Substitutions in a minibinder for a Phenylobacterium host attachment protein

Target, the Phenylobacterium host attachment protein: MTVSERTRILVAAGGGARWIERARDHSDPVTLGEMKPPTVHAHQGPPGVSFESATAMRHGTGQHGLADRRRKAFAKELADLLNRQAQKGEYEHLVLAAPPRLLKAIREDLSEGARSRIRAEIPKDLLKVSNHDIKAWLHAPGLL

Starting binder: SFEEALAFLLALLREFLAELEGEEDPEDDIEFYLSVHERTGTSPEIMEAMRREVREFFERRRQ

In silico complex, binder last:
């Protein structure tokens, strides 16, 4: 049995992500998988980093810089997953739900194949929202 | 309704702008955020209200 026009919904935030399959019928979406963000250590840097490079890194690696690195690393893993799934033909339509900075980072790392499948972007942390309630967010006023 | 969409989208924007407090260069993030809603087809009236909120955000930062 083949379900045409499968919709993949990625729900991601700083604490993790899951991807959901939405069929065309009225059945509830199901979670296909989950991912935890990668570990990024604050002290990672080569020995002998120049003062100017270190200054730029330190200016960017305080609380905001570490968060930025964590966000970009996680976004790359998520984009790589979505790119592989698109290449394998696992979905025809993609919905991305994530806080704006994570959403931007994911979108930047998507292949043309995955990006062309985007049907909706929801710039909000929906990680704690149930799969049933995700359907309501897809119909929320002003989002679609 | 228009009023529901306006209230909802402004609340969402305000939540986002609050997260940007203290960021040195929030402009690209805000432009991306607005572009998401433009791609979604948000009405010009709501987009202008959102842009007004953004202008107020930047004016507060200049003081």

All structures and binding effects here are inferred by computation, not observed.

1. Problem: In the binder's first helix, L9 rests on target G142 and L12 on target K124. Evaluate L9I with L12F against the incumbent, the best design so far. Solution: The variant is predicted to underperform and is dropped. Both new residues keep those partners, but binder F8 and T40 lose target L143 and L144, respectively. The altered shapes may seat the binder less snugly.

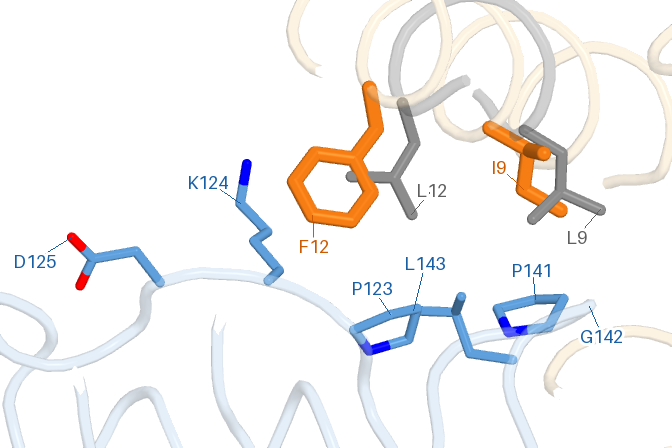
L12F and L9I near target K124 and G142, with old side chains gray, new ones orange and target residues blue. Here and below, any dashes link polar atoms that lie close in one sampled model; the description keeps to bonds found in a majority of the models.

2. Problem: Binder L20 has no lasting target contact, while F32, in helix 2, lies against target L103 and K104. What verdict would you give L20E with F32D? Solution: Very unfavourable; predicted binding falls sharply, and no reliable pose emerges. Both substitutions trade hydrophobic bulk for charge, which could disrupt the interface or the fold.

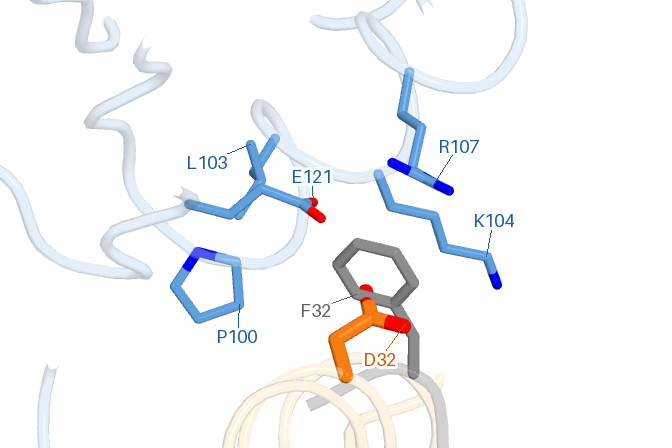
F32D near target L103 and K104, with the variant overlaid on the earlier pose.

3. Problem: How would you characterise the impact of L12S with F32L, which replace the binder residues touching target K124 and target L103 and K104, respectively? Solution: The modelled bound state is greatly destabilised, and its geometry is uncertain. Both side chains shrink, so keeping hydrophobic character at 32 may not be enough, though S12 could equally be responsible.

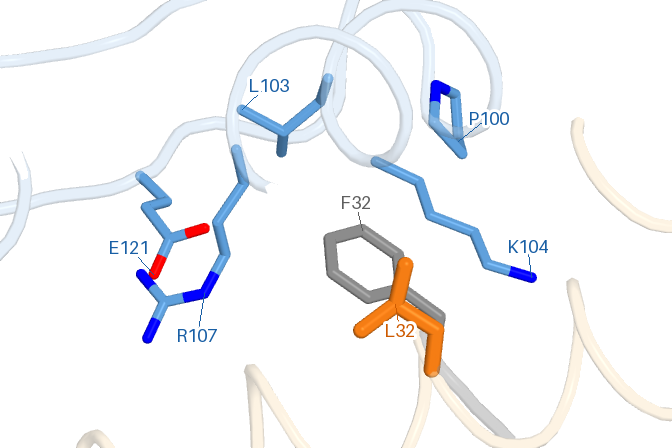
F32L near target L103 and K104, with the variant overlaid on the earlier pose.

4. Problem: Binder F16, in helix 1, contacts target P100. Binder R39, in helix 2, forms a salt bridge with target E121 and lies against target R107 despite their like charges. Is F16V with R39Q bad news for binding? Solution: Yes, the prediction is far worse, with no dependable pose. Neutral glutamine cannot form the salt bridge, a plausible cause, although this pair alone cannot establish that.

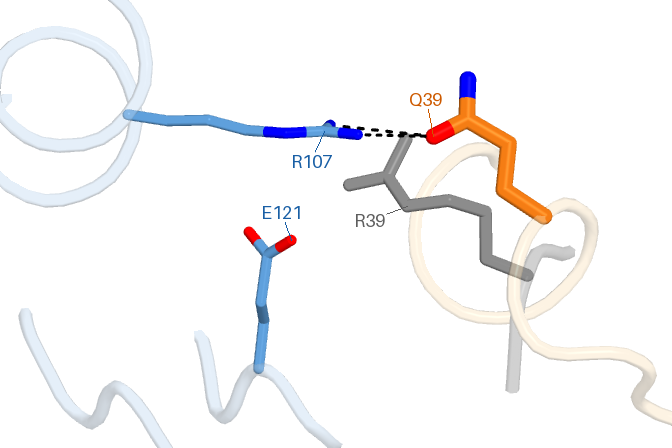
R39Q beside target R107 and E121.

5. Problem: In helix 1, binder L9 touches target G142 and binder E15 pairs with target K124. Is L9M with E15D likely to harm binding? Solution: Yes, likely harmful, so the starting design remains the incumbent. M9 and D15 preserve both interactions, while binder T40 loses target L144. The contacts leave the decline largely unexplained.

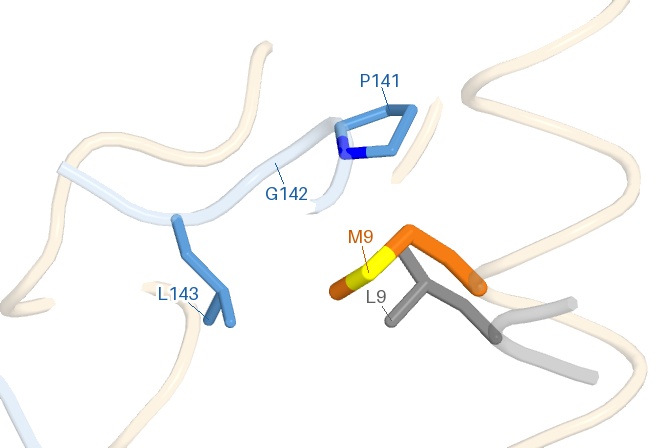
L9M beside target P141, G142 and L143.

6. Problem: Binder F16 sits on target P100, and M47, in helix 3, makes no regular target contact. Evaluate F16V with M47L. Solution: The variant is predicted to outperform the incumbent and replaces it. V16 only grazes target P100, P123 and K124, and L47 stays off the interface. Binder F8 gains target P141, E19 forms a salt bridge with target K124, and D25 makes a backbone hydrogen bond to target R101, although T40 loses target L144. The binder may settle differently, with neither substitution clearly responsible. Since V16 is tolerated here, R39Q becomes the main suspect in variant 4.

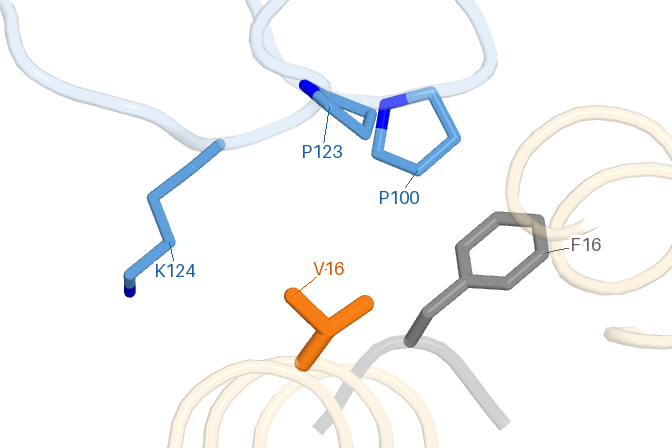
F16V near target P100, P123 and K124.

7. Problem: Binder T40, in helix 2, brushes target G142, L143 and L144, while V54, in helix 3, has no consistent target partner. What is your verdict on T40N with V54A? Solution: Unfavourable; predicted binding goes down, and the incumbent stays. N40 hydrogen-bonds to the backbone of target E121 and binder H37 reaches target P123. However, the new E19 and D25 bonds disappear, as does binder D29's contact with target P100. A54 remains off the interface but might weaken the binder's own packing.

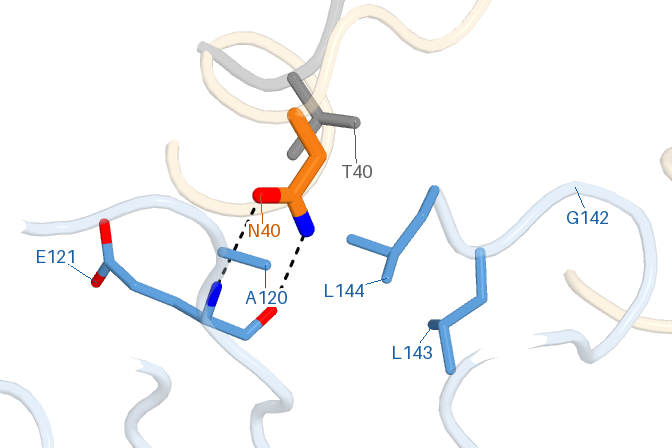
T40N near target E121, G142, L143 and L144.

8. Problem: Binder L9 meets target G142, and loop residue E23 lightly touches target R101. How do L9Y and E23R affect the bound state? Solution: It is predicted to be strongly destabilised, without a trustworthy pose. Tyrosine may crowd the target's loop, and arginine may repel target R101.

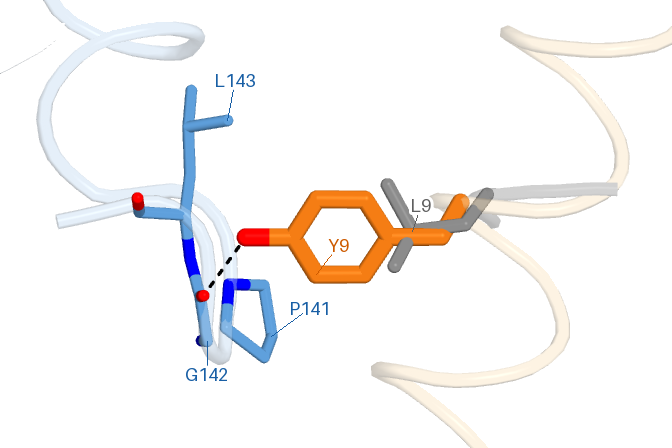
L9Y beside target P141, G142 and L143.

9. Problem: Binder E4, in helix 1, leans on target P141, while R39 contacts target R107 and E121. Is E4H with R39S bad news? Solution: Yes, predicted binding is much poorer, and the binder cannot be placed reliably. Serine lacks arginine's reach and charge, which again points toward position 39 without clearing H4.

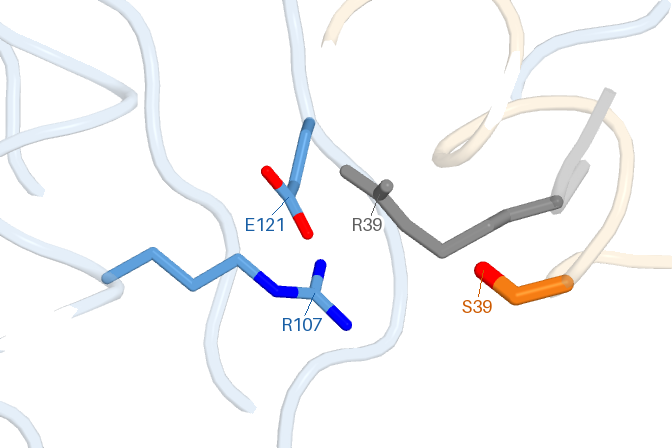
R39S beside target R107 and E121.

10. Problem: Binder E19, in helix 1, pairs with target K124, and T40 skims target G142 to L144. Is E19P with T40L likely to be harmful? Solution: Yes, likely very harmful, with no credible pose. Proline removes the charge and may distort the helix, so leucine's own effect is unknown.

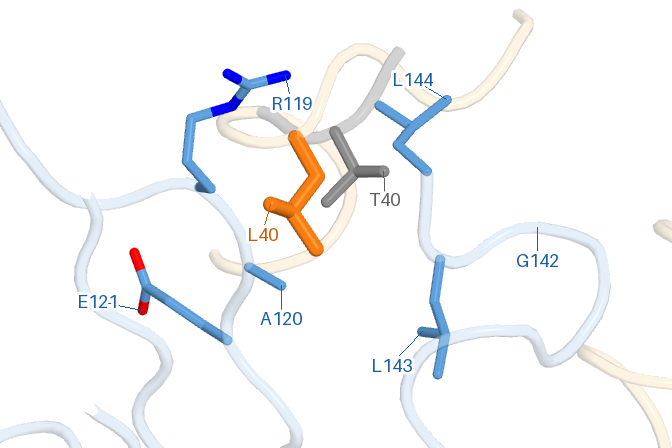
T40L near target E121, G142, L143 and L144.

11. Problem: Binder V36, in helix 2, rests on target strand residues E121 and P123, and E19 bridges to target K124. Evaluate E19D with V36L. Solution: The variant is predicted to fall far below the incumbent, and its placement is uncertain. Leucine may be too large against the strand, or aspartate too short for the salt bridge.

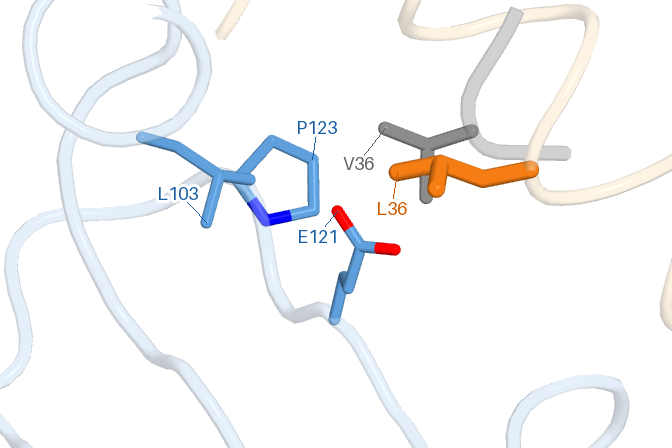
V36L near target L103, E121 and P123.

12. Problem: Binder E4 and L9 touch target P141 and G142, respectively. What verdict would you give E4D with L9G? Solution: Very unfavourable; computed binding drops steeply, leaving no reliable pose. Glycine removes a packing side chain and tends to loosen helices, while aspartate shortens the reach at position 4.

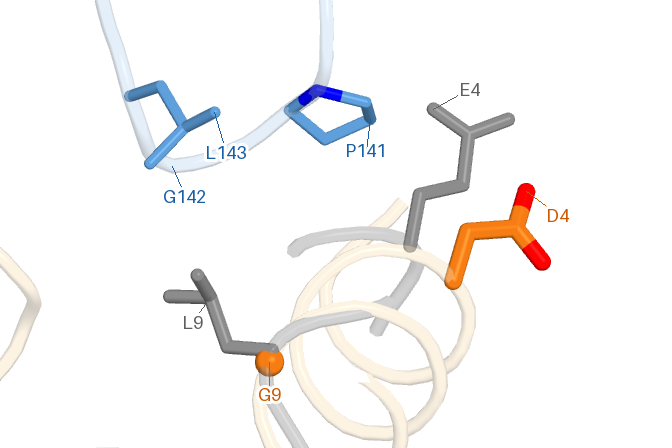
L9G and E4D beside target P141, G142 and L143.

13. Problem: Binder D29, in helix 2, touches target P100 and R101, holding the latter by a salt bridge and a hydrogen bond to its backbone. T40 has only glancing contact with target G142 to L144. How do D29T and T40N affect the bound state? Solution: It is predicted to be stabilised, and this variant becomes the incumbent. T29 keeps both partners and hydrogen-bonds to target R101. N40 again bonds to the target E121 backbone, and binder H37 meets target P123. Binder A5 loses target P141, and the E19 and D25 bonds vanish. Variant 7 shares N40 and the loss of those two bonds, so the difference probably comes from gaining T29, keeping V54, or both.

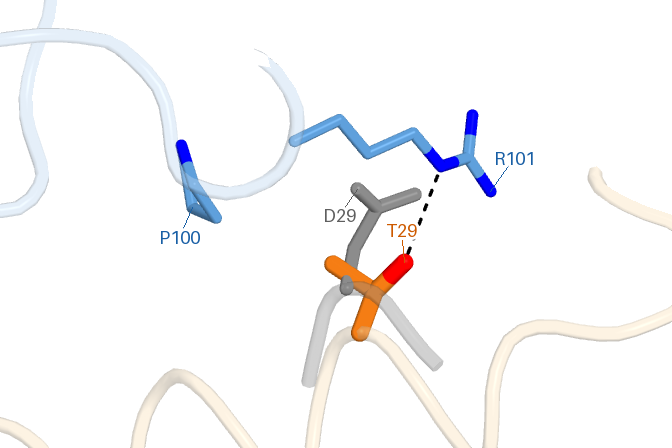
D29T beside target P100 and R101.

14. Problem: Binder A5, in helix 1, just reaches target P141 and G142, while R39 lies against target R107 and pairs with target E121. Is A5V with R39D bad news? Solution: Yes, predicted binding is far weaker. V5 contacts target P141 and binder V16 gains target P100, but D39 has no stable partner. Binder E4, F32 and H37 lose target P141, P100 and P123, respectively. Aspartate is probably too short to replace arginine and may repel target E121.

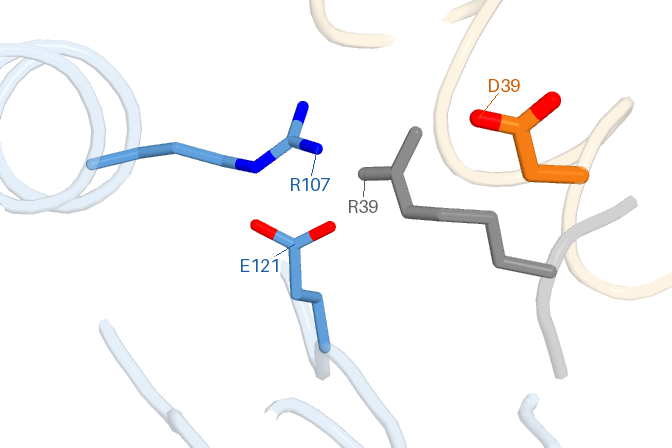
R39D near target R107 and E121.

15. Problem: Binder L12 contacts target K124 and W137, and E23 now forms a salt bridge with target R101. Is L12M with E23D likely to be harmful? Solution: No, likely beneficial, and both substitutions are carried forward. M12 keeps target K124 and exchanges W137 for L143, D23 retains the salt bridge, and binder F32 gains target R107. Flexible methionine may fit this surface better, though its contribution cannot be separated from aspartate's.

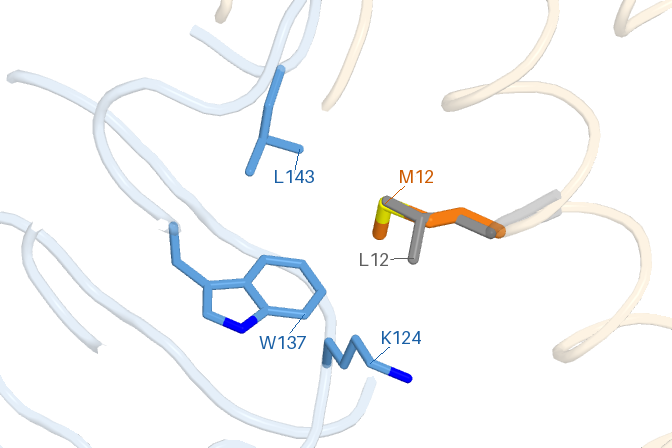
L12M near target K124, W137 and L143.

16. Problem: Binder D23 pairs with target R101, and F32 nestles among target P100, L103, K104 and R107. Evaluate D23Y with F32Q. Solution: The variant is predicted to underperform by a wide margin and is dropped. The binder adopts another pose, with Y23 against target P100 and R101, and Q32 hydrogen-bonded to target E121. These contacts apparently cannot replace the salt bridge and aromatic packing.

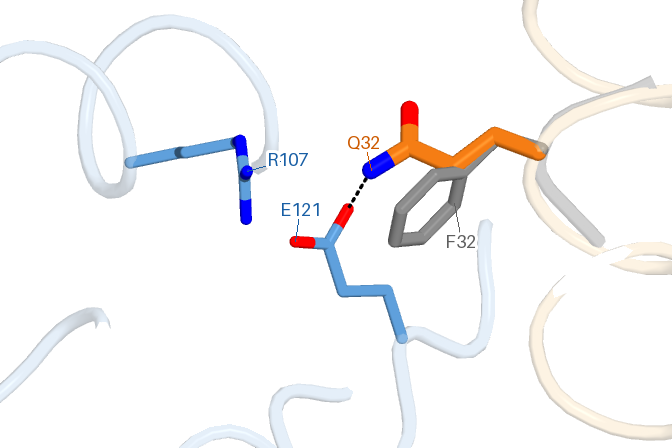
F32Q near target R107 and E121, with the old binder overlaid on the new pose.

The best design is variant 15, carrying L12M, F16V, E23D, D29T, T40N and M47L. It is predicted to bind far better than the start, with a confidently modelled interface.

Final binder: SFEEALAFLLAMLREVLAELEGDEDPEDTIEFYLSVHERNGTSPEILEAMRREVREFFERRRQ

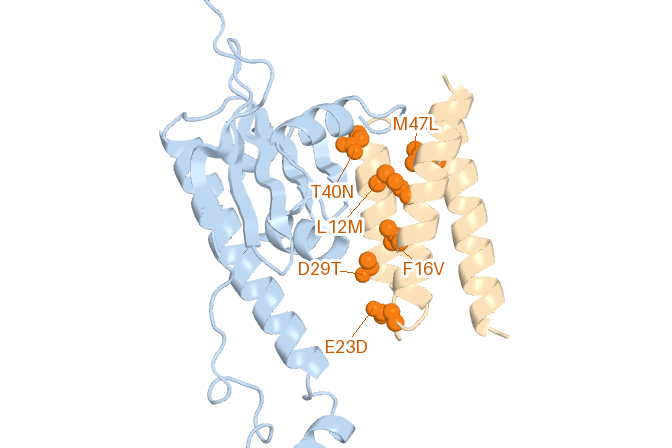
The final complex, with the target pale blue, the binder pale orange and side chains differing from the start as orange spheres.

The predictions favor an aromatic F32 against target P100, L103, K104 and R107, and a long, positive R39 reaching target E121. Every variant replacing either fares far worse, although each also carries another substitution. Nearby, binder Y33, V36 and H37 cover target P123, and the amide of N40 bonds to the target E121 backbone.

In helix 1, the predictions favor hydrophobic F8, L9 and M12 along the target surface formed by W137, A140, G142 and L143, with binder E4 resting on target P141. Acidic binder residues at 15 and 23 complement target K124 and R101, respectively, while neutral T29 can hydrogen-bond to target R101 and a small valine suffices at 16. The modelled results discourage replacing F32, R39 or L9, removing the negative charge at 23 and, more tentatively, enlarging V36 or putting glycine or proline into helix 1.